Nanobody replacements against Lactococcus ribosomal protein L5

The target is ribosomal protein L5 from Lactococcus, possibly a single domain of it: MIKIPINATKLLGSKVTVDKTIEPVAPRAGVESGYTKYSATSPLQPQGFELRVPNGKGAKPTRRQEVVLTDVTVAYVRNRTPKGKYSQEYVVYAEALKLA

Starting nanobody, numbered sequentially along the chain: QVQLVESGGGLVQAGGSLRLSCAASGFTYGPPSLAWYRQAPGKEREWVAAILTVFGLRKYADSVKGRFTISRDNAKNTVYLQMNSLKPEDTAVYYCYVDNRGDYWGQGTQVTVSA

A model of the two together, with the target as the first chain:
Amino acid sequence: MIKIPINATKLLGSKVTVDKTIEPVAPRAGVESGYTKYSATSPLQPQGFELRVPNGKGAKPTRRQEVVLTDVTVAYVRNRTPKGKYSQEYVVYAEALKLA
Amino acid sequence: QVQLVESGGGLVQAGGSLRLSCAASGFTYGPPSLAWYRQAPGKEREWVAAILTVFGLRKYADSVKGRFTISRDNAKNTVYLQMNSLKPEDTAVYYCYVDNRGDYWGQGTQVTVSA
């Protein structure tokens, strides 16, 4: 999976809302630091997207909280849905977030 | 300053097609992601489709999947919404929308689909 640096405003706009925390992911020694998965939305994409932020990198948003993201990268994913169709998906990675 | 101008709306019979255009200008660093919204009388504004800056990803509301296609002509800074197999419930004012350090909406174009 290839992560691509992007301008967050161009992709997501300036208004990103964390709708809820999905789950924390524990660090894997020698592989990656821990991070938390969030469900997030923007007015460009109210259907939502997955946001991943390393633990300890900025504030911890609560439900339905507007945030500002830094150093955004994306990974494109094409997943089979439960209905047997493919959907276009991406996962957003941010190095840090702040509460807006 | 971002400016958005919609065009291409009109009256069409059910089953017909229309192509909406959103001419966009005033961007920094090229065109941003853009969404189409629509609003029928007495209803809340509803997201319809979006075209994203990365991977050329296109997203659609379930109610329009398979019937509507969003596309972009970067040379003209114009985003299109091709609407096929139109239904009376598609009747609405259609707006294009961009967030470029602020909300930018076009003035809207009326689409009316008669039975």
């Amino acid at each position: 999976m290839i992560k691509i640096p992007i301008n967050a405003t161009k992709l997501l706009g300036s208004k990103v809302t964390v709708d809820k925390t999905i789950e924390p992911v524990a660090p894997r020694a020698g592989v990656e630091s821990g991070y938390t998965k969030y469900s997030a939305t923007s007015p460009l994409q109210p259907q939502g997207f997955e946001l991943r932020v390393p633990n300890g990198k900025g504030a911890k948003p609560t439900r339905r909280q507007e945030v500002v993201l830094t150093d955004v990268t994306v990974a494109y994913v094409r997943n089979r849905t439960p209905k047997g169709k493919y959907s276009q998906e991406y996962v957003v990675y941010a190095e840090a977030l702040k509460l807006a | 300053q971002v400016q958005l101008v919609e065009s291409g709306g009109g009256l069409v019979q059910a089953g017909g097609s229309l192509r909406l255009s959103c001419a966009a200008s005033g961007f920094t660093y090229g065109p941003p992601s853009l969404a189409w919204y629509r609003q029928a009388p007495g209803k809340e504004r509803e997201w319809v489709a979006a075209i994203l800056t990365v991977f050329g990803l296109r997203k659609y509301a379930d109610s329009v999947k398979g019937r509507f296609t969003i596309s972009r002509d970067n040379a003209k800074n114009t985003v299109y919404l091709q609407m096929n197999s139109l239904k009376p419930e598609d009747t609405a004012v259609y707006y294009c929308y961009v967030d470029n350090r602020g909300d930018y909406w076009g003035q809207g174009t009326q689409v009316t689909v008669s039975a």

All structures and binding effects here are computed, not measured.

Round 1. What L57I does to predicted binding is leave it about as is. In the binder's CDR2, L57 rests against the target's strand residues Y76, Q88 and Y90. Isoleucine keeps both tyrosines and loses Q88, which suggests that nonpolar contact with the rings matters more than the exact branching. The starting design remains the reference.

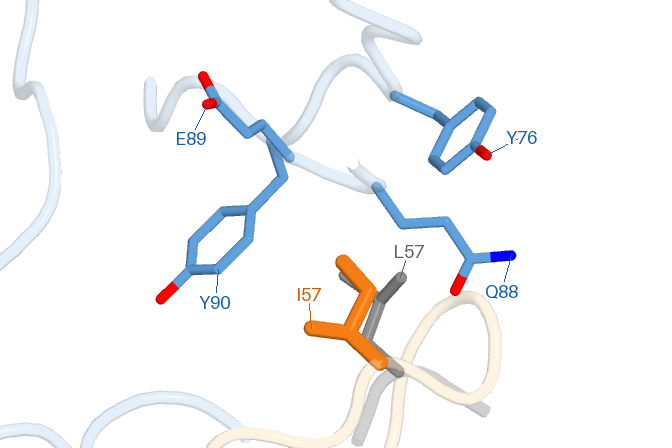
L57I beside target Y76, Q88, E89 and Y90, with the old side chain gray, the new one orange and the target's residues blue. In every panel, a dashed line is a polar contact in that particular model; only those that persist from model to model count as bonds in the text.

Round 2. With P32Y/S33T/L57I, modelled engagement of the target wanes sharply. In CDR1, P32 only grazes target K10, while S33 hydrogen-bonds to the backbone of the helical K10 and L11 and touches L11 and L44. The variant has no reliable bound structure. L57I was harmless alone, so the CDR1 changes or the combination may be responsible. None is kept.

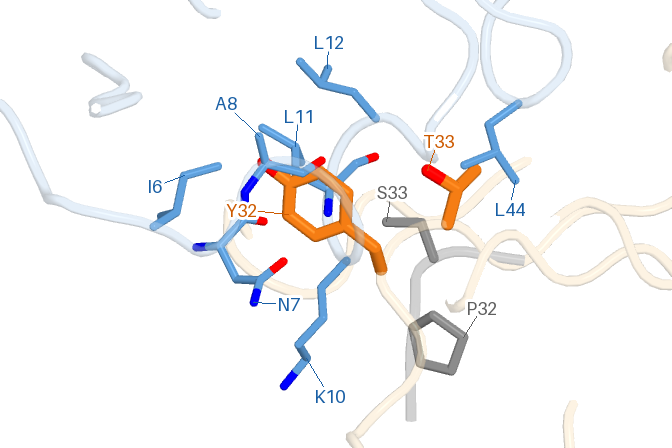
P32Y/S33T overlaid on the reference pose, near target K10, L11 and L44.

Round 3. The P31E/P32Y/F55I replacements boost predicted affinity. E31 and Y32 only brush target K10, as the prolines did. In CDR2, F55 lay against target I4, V74 and Y76, whereas the smaller I55 meets Y90. Binder Y29 loses its backbone hydrogen bond to K10, and binder S33 and V54 lose their nonpolar contact with L11. An acid near a lysine could help, but the contacts don't explain the gain, and no single replacement can be credited. This becomes the reference.

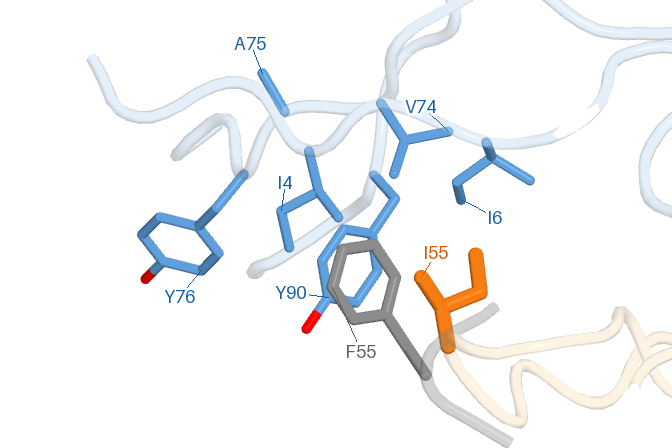
F55I among target I4, I6, V74, Y76 and Y90.

Round 4. S33R/L52V/R101Y looks very damaging to predicted binding. Binder S33 sits close against the target's helix, L52 in CDR2 touches target Q45, and R101 in CDR3 has no lasting contact. No dependable complex emerges. Arginine may be too long for the space at 33, though shortening L52 could also contribute. The reference stands.

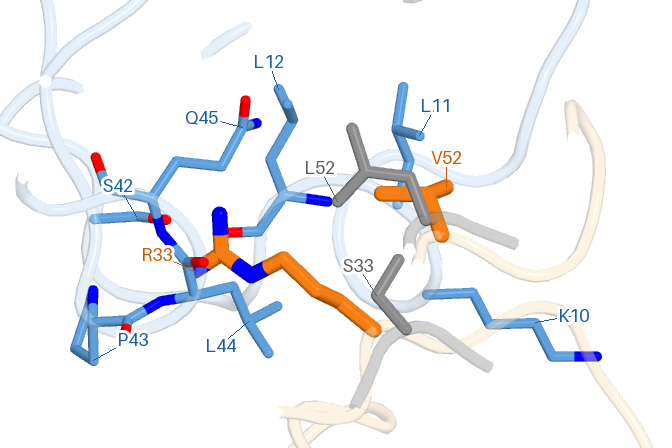
S33R/L52V placed on the reference pose, with target K10, L11, L44 and Q45.

Round 5. What L34F/I55M/Y97K does to computed binding is weaken it greatly. Binder L34 hardly reaches target L44, I55 contacts Y90, and Y97 in CDR3 covers the loop residues P43 and L44. The variant's placement is uncertain. Lysine would put a charge where a ring covered nonpolar surface, a plausible cost that these combined changes can't establish. All are dropped.

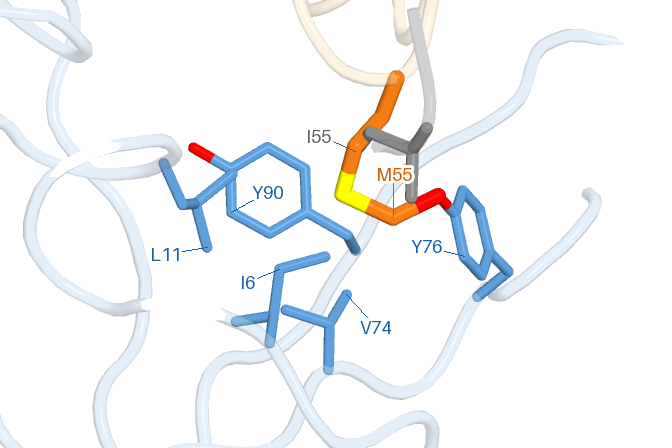
I55M with target I6, L11, V74, Y76 and Y90.

Round 6. Predicted engagement by the L34P/Y97F/D99F variant falls steeply. In the reference, binder D99 lies along target G13 and S14 and hydrogen-bonds to S14, including its backbone. Phenylalanine cannot make those side-chain bonds, and proline at 34 may distort the binder's backbone. With no trustworthy pose, the milder Y97F can't be judged separately. The reference is unchanged.

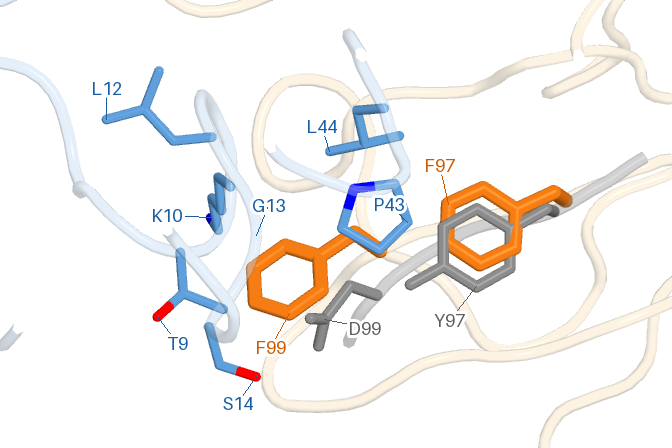
D99F/Y97F superimposed on the reference pose, near target G13, S14, P43 and L44.

Round 7. The L52Q replacement severely compromises predicted affinity. Binder L52 contacts target Q45 in the reference, and it also touched L11 and Y90 in the starting design. With glutamine, the complex is no longer modelled convincingly. Since this is a lone change, it points directly at position 52, where a polar amide probably suits the largely nonpolar surroundings poorly. L52 stays.

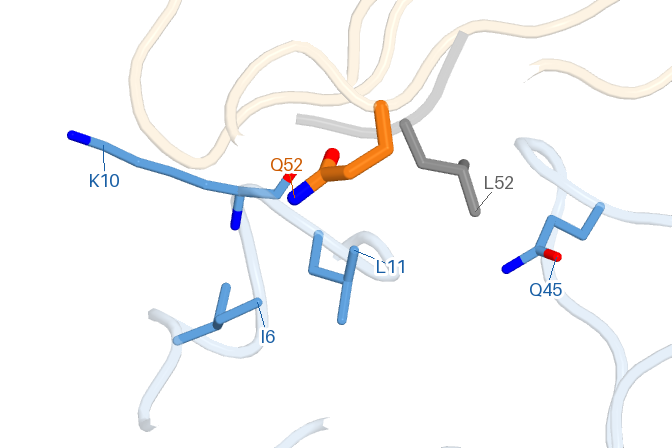
L52Q set on the reference pose, beside target I6, K10, L11 and Q45.

Round 8. L34I/L52N/I55F appears to hurt computed binding badly. It changes the branching at 34, near target L44, puts an amide at 52, by Q45, and restores the original ring at 55, by Y90. No clear binding mode results. After L52Q, asparagine is the natural suspect, although it isn't isolated here. Nothing carries forward.

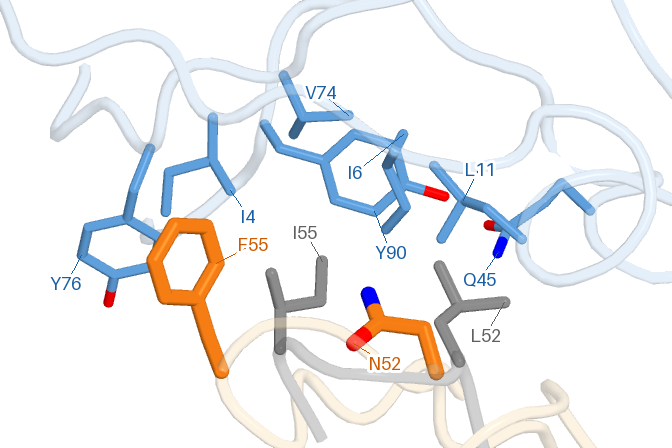
I55F/L52N near target L11, Q45, V74, Y76 and Y90.

Round 9. What A35W does to predicted binding is weaken it drastically. Binder A35, at the end of CDR1, meets target L44 with just a methyl group, and the tryptophan variant finds no credible pose. The likely reason is crowding: the target's P43–L44 loop already fits among binder S33, Y37, W47 and Y97, leaving little room for an indole. Alanine is retained.

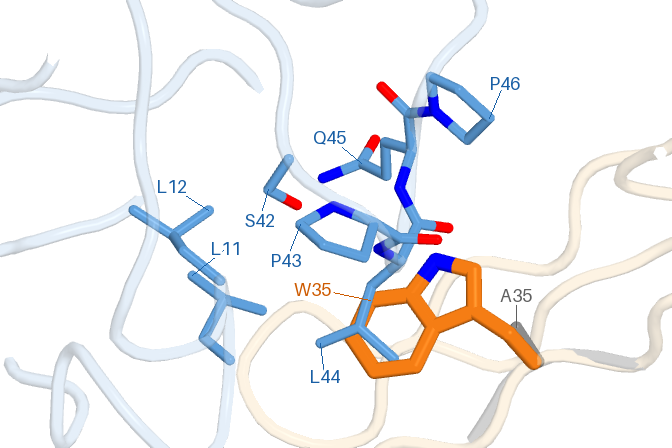
A35W overlaid on the reference pose, against target P43, L44, Q45 and P46.

Round 10. Modelled engagement by the S33T variant intensifies. Threonine keeps serine's hydrogen bonds to the backbone of target K10 and L11, along with its contact with L44. The differences appear in CDR2, where I55 gains target I6, L57 gains Y76 and Q88, and T53 loses K10. The added methyl may settle the binder's seating while the hydroxyl goes on bonding. S33T was also part of round 2, so its effect seems to depend on the surrounding sequence. This is the new reference.

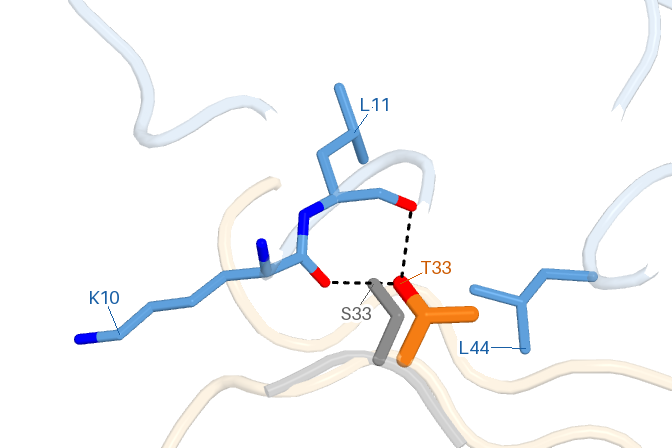
S33T next to target K10, L11 and L44.

Round 11. The L52T/I55E/Y97M replacements heavily compromise predicted affinity. In this reference, binder L52 touches target L11, Q45 and Y90. I55 nestles among I6, L11, V74, Y76 and Y90, with a backbone hydrogen bond to Y76. The variant can't be placed reliably. Burying glutamate in that hydrophobic patch should be costly, but the shorter T52 and the loss of the Y97 ring from target P43 and L44 may share the blame. The set is discarded.

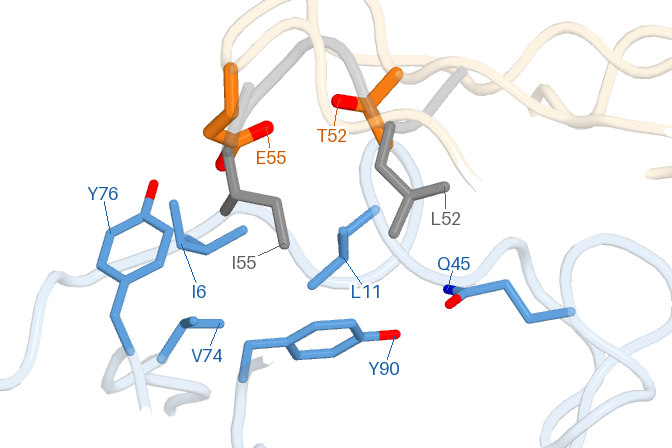
I55E/L52T mapped onto the reference pose, with target I6, L11, Q45, V74, Y76 and Y90.

Round 12. L52N/I55F seems to do serious harm to predicted binding. The binder shifts on the target. N52 keeps target L11 but loses Q45 and Y90, while F55 keeps I6, L11 and V74 but loses Y90 and Y76, backbone bond included. Binder V54 also leaves I6, and L57 leaves Y76 and Q88. CDR2 thus appears to peel away from the strands. The starting design accommodated F55, making N52 the likelier cause, though the two aren't separated. The reference holds.

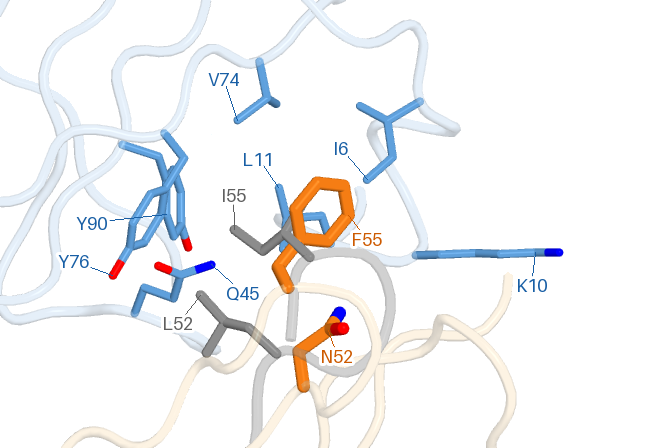
I55F/L52N alongside target I6, L11, Q45, V74, Y76 and Y90.

Round 13. What A35W/Y97L does to modelled binding is weaken it severely. Both binder positions face target L44, and Y97 also covers P43. A smaller residue at 97 could in principle make room for tryptophan, but no dependable complex forms. A35W was already very costly alone, so this says little about leucine at 97. Neither is kept.

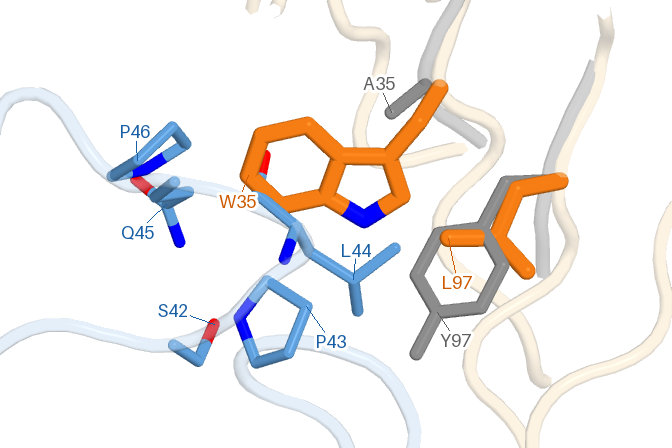
A35W/Y97L laid over the reference pose, around target P43, L44 and Q45.

Round 14. Predicted engagement by the Y29I/V54L variant grows stronger. Position 29 in CDR1 has no persistent target contact before or after. In CDR2, L54 keeps valine's contacts with target I6 and L11 and extends to K10. Binder T33 gains L11 and K59 gains Y90, while A35 loses L44. The longer leucine plausibly fills space against the helix, although an indirect contribution from Y29I can't be excluded. Both go into the new reference.

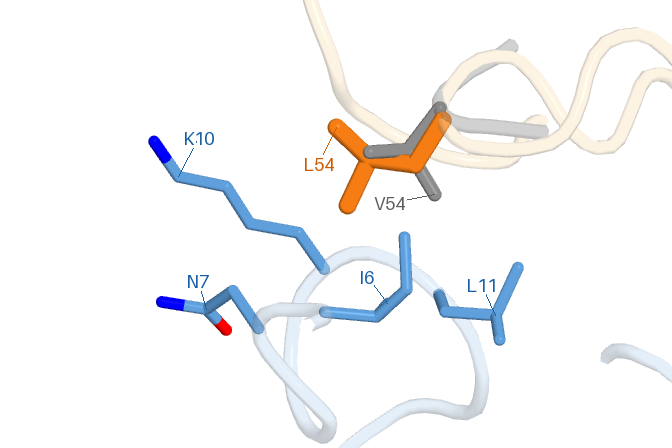
V54L beside target I6, N7, K10 and L11.

Round 15. The L57S/D99N replacements sharply reduce predicted affinity. Serine removes most of the nonpolar side chain that lay against target Y76, Q88 and Y90. Asparagine keeps the shape of D99 but loses its charge, which may weaken the hydrogen bonds to target S14. The variant has no well-defined pose, and either change could be responsible. Both are set aside.

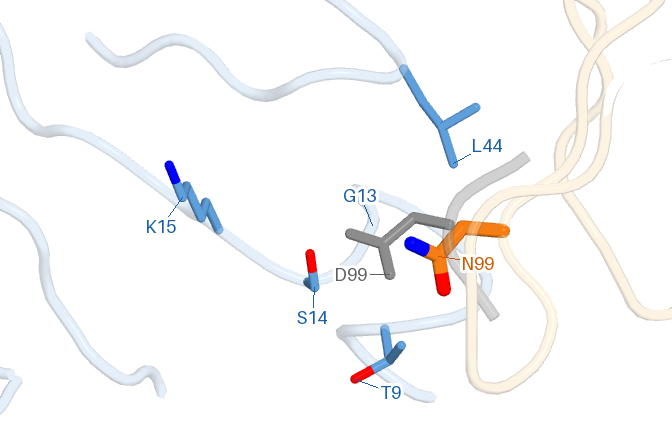
D99N near target G13, S14 and K15.

Round 16. T33Y/L57Y looks strongly unfavorable for computed binding. Binder T33 fits between target L11 and L44 while bonding to the helix backbone, and L57 lies against Y76, Q88 and Y90. Neither tyrosine can be placed with confidence. As with arginine in round 4, bulk at 33 is a reasonable suspect, but both tests included other changes. The reference stays.

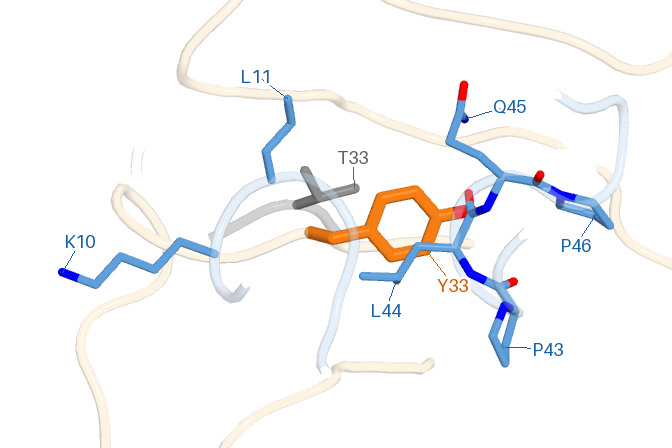
T33Y shown on the reference pose, among target K10, L11, P43 and L44.

Round 17. What Y32V/D99T does to predicted binding is weaken it markedly. By now binder Y32 rests against target K10, and valine offers less surface for that contact. Threonine at 99 is uncharged and may not reach target S14 as aspartate does. The bound arrangement is unresolved, so the two effects can't be told apart. Neither is adopted.

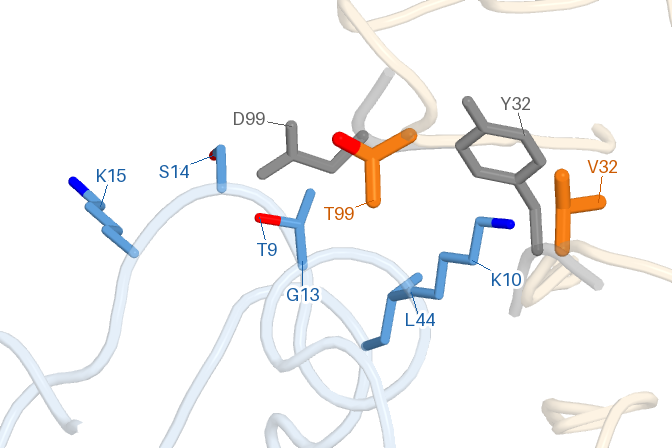
D99T/Y32V with target K10, G13, S14 and K15.

Round 18. Modelled engagement by the L57I/N100D/R101G variant persists essentially unchanged. I57 again keeps target Y76 and Y90 and gives up Q88. CDR3 positions 100 and 101 had no steady contact, and now D100 skims target T9 while G101 skims T9 and S14. Binder A35 regains L44, but L54 loses L11 and K59 loses Y90. This part of CDR3 seems peripheral enough to tolerate quite different chemistry. The reference is retained.

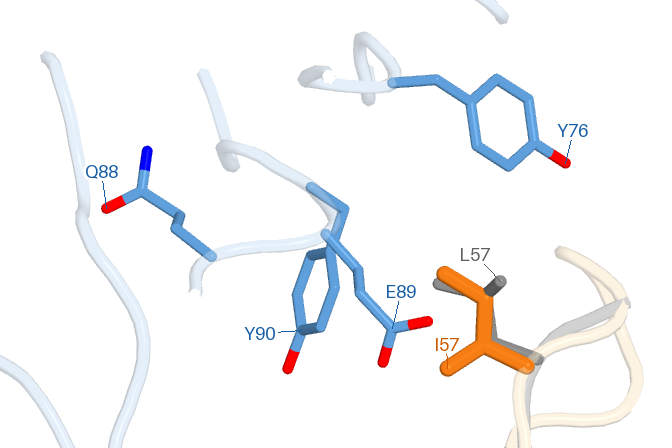
L57I against target Y76, Q88, E89 and Y90.

Round 19. The L57S/D99A/D103H replacements greatly compromise predicted affinity. They trim the leucine lying on the target's tyrosines, remove the carboxylate that bonds to target S14, and take away the acid in binder D103's salt bridge with target K15. No reliable complex is obtained. Each loss is chemically plausible as a cause, and none is isolated. The reference is unchanged.

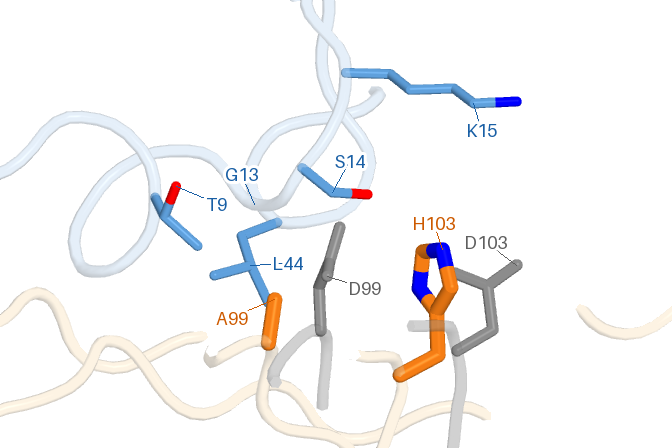
D99A/D103H near target G13, S14 and K15.

The best design overall is the round 14 reference, carrying Y29I/P31E/P32Y/S33T/V54L/F55I. Its predicted binding is far better than the starting design's, and its interface is modelled with confidence.

Final nanobody: QVQLVESGGGLVQAGGSLRLSCAASGFTIGEYTLAWYRQAPGKEREWVAAILTLIGLRKYADSVKGRFTISRDNAKNTVYLQMNSLKPEDTAVYYCYVDNRGDYWGQGTQVTVSA

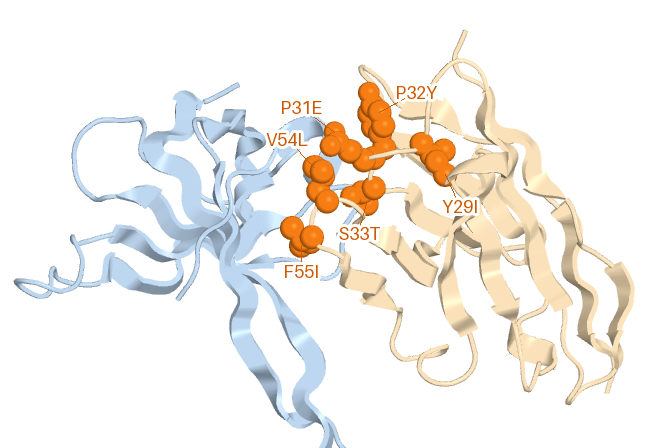
The whole final complex, with the target pale blue, the binder pale orange and the side chains that differ from the start as orange spheres.

For this target, the predictions favor an aliphatic CDR2 face. Binder L52, L54, I55 and L57 together cover target I6, L11, V74, Y76 and Y90, with K59 also touching Y90. Leucine at 52 has the most direct support, and isoleucine can stand in at 57.

Against the target's helix, they favor a small hydroxyl-bearing residue at binder position 33, preferably threonine in this background, bonding to the backbone of K10 and L11. In the final model, binder E31 forms a salt bridge with K10 and Y32 lies against it, though neither was tested alone.

The target's P43–Q47 loop is held by binder Y97 and the framework residues Y37, W47 and Y60, with a small residue favored at 35. In CDR3, the models favor keeping the acids D99 and D103 for target S14 and K15, while positions 100 and 101 look permissive.

The clearest things to avoid are glutamine at 52 and tryptophan at 35. Bulk at 33, charge at 55 or 97, serine at 57 and any loss of D99 also look unfavorable, but that evidence comes only from combined replacements.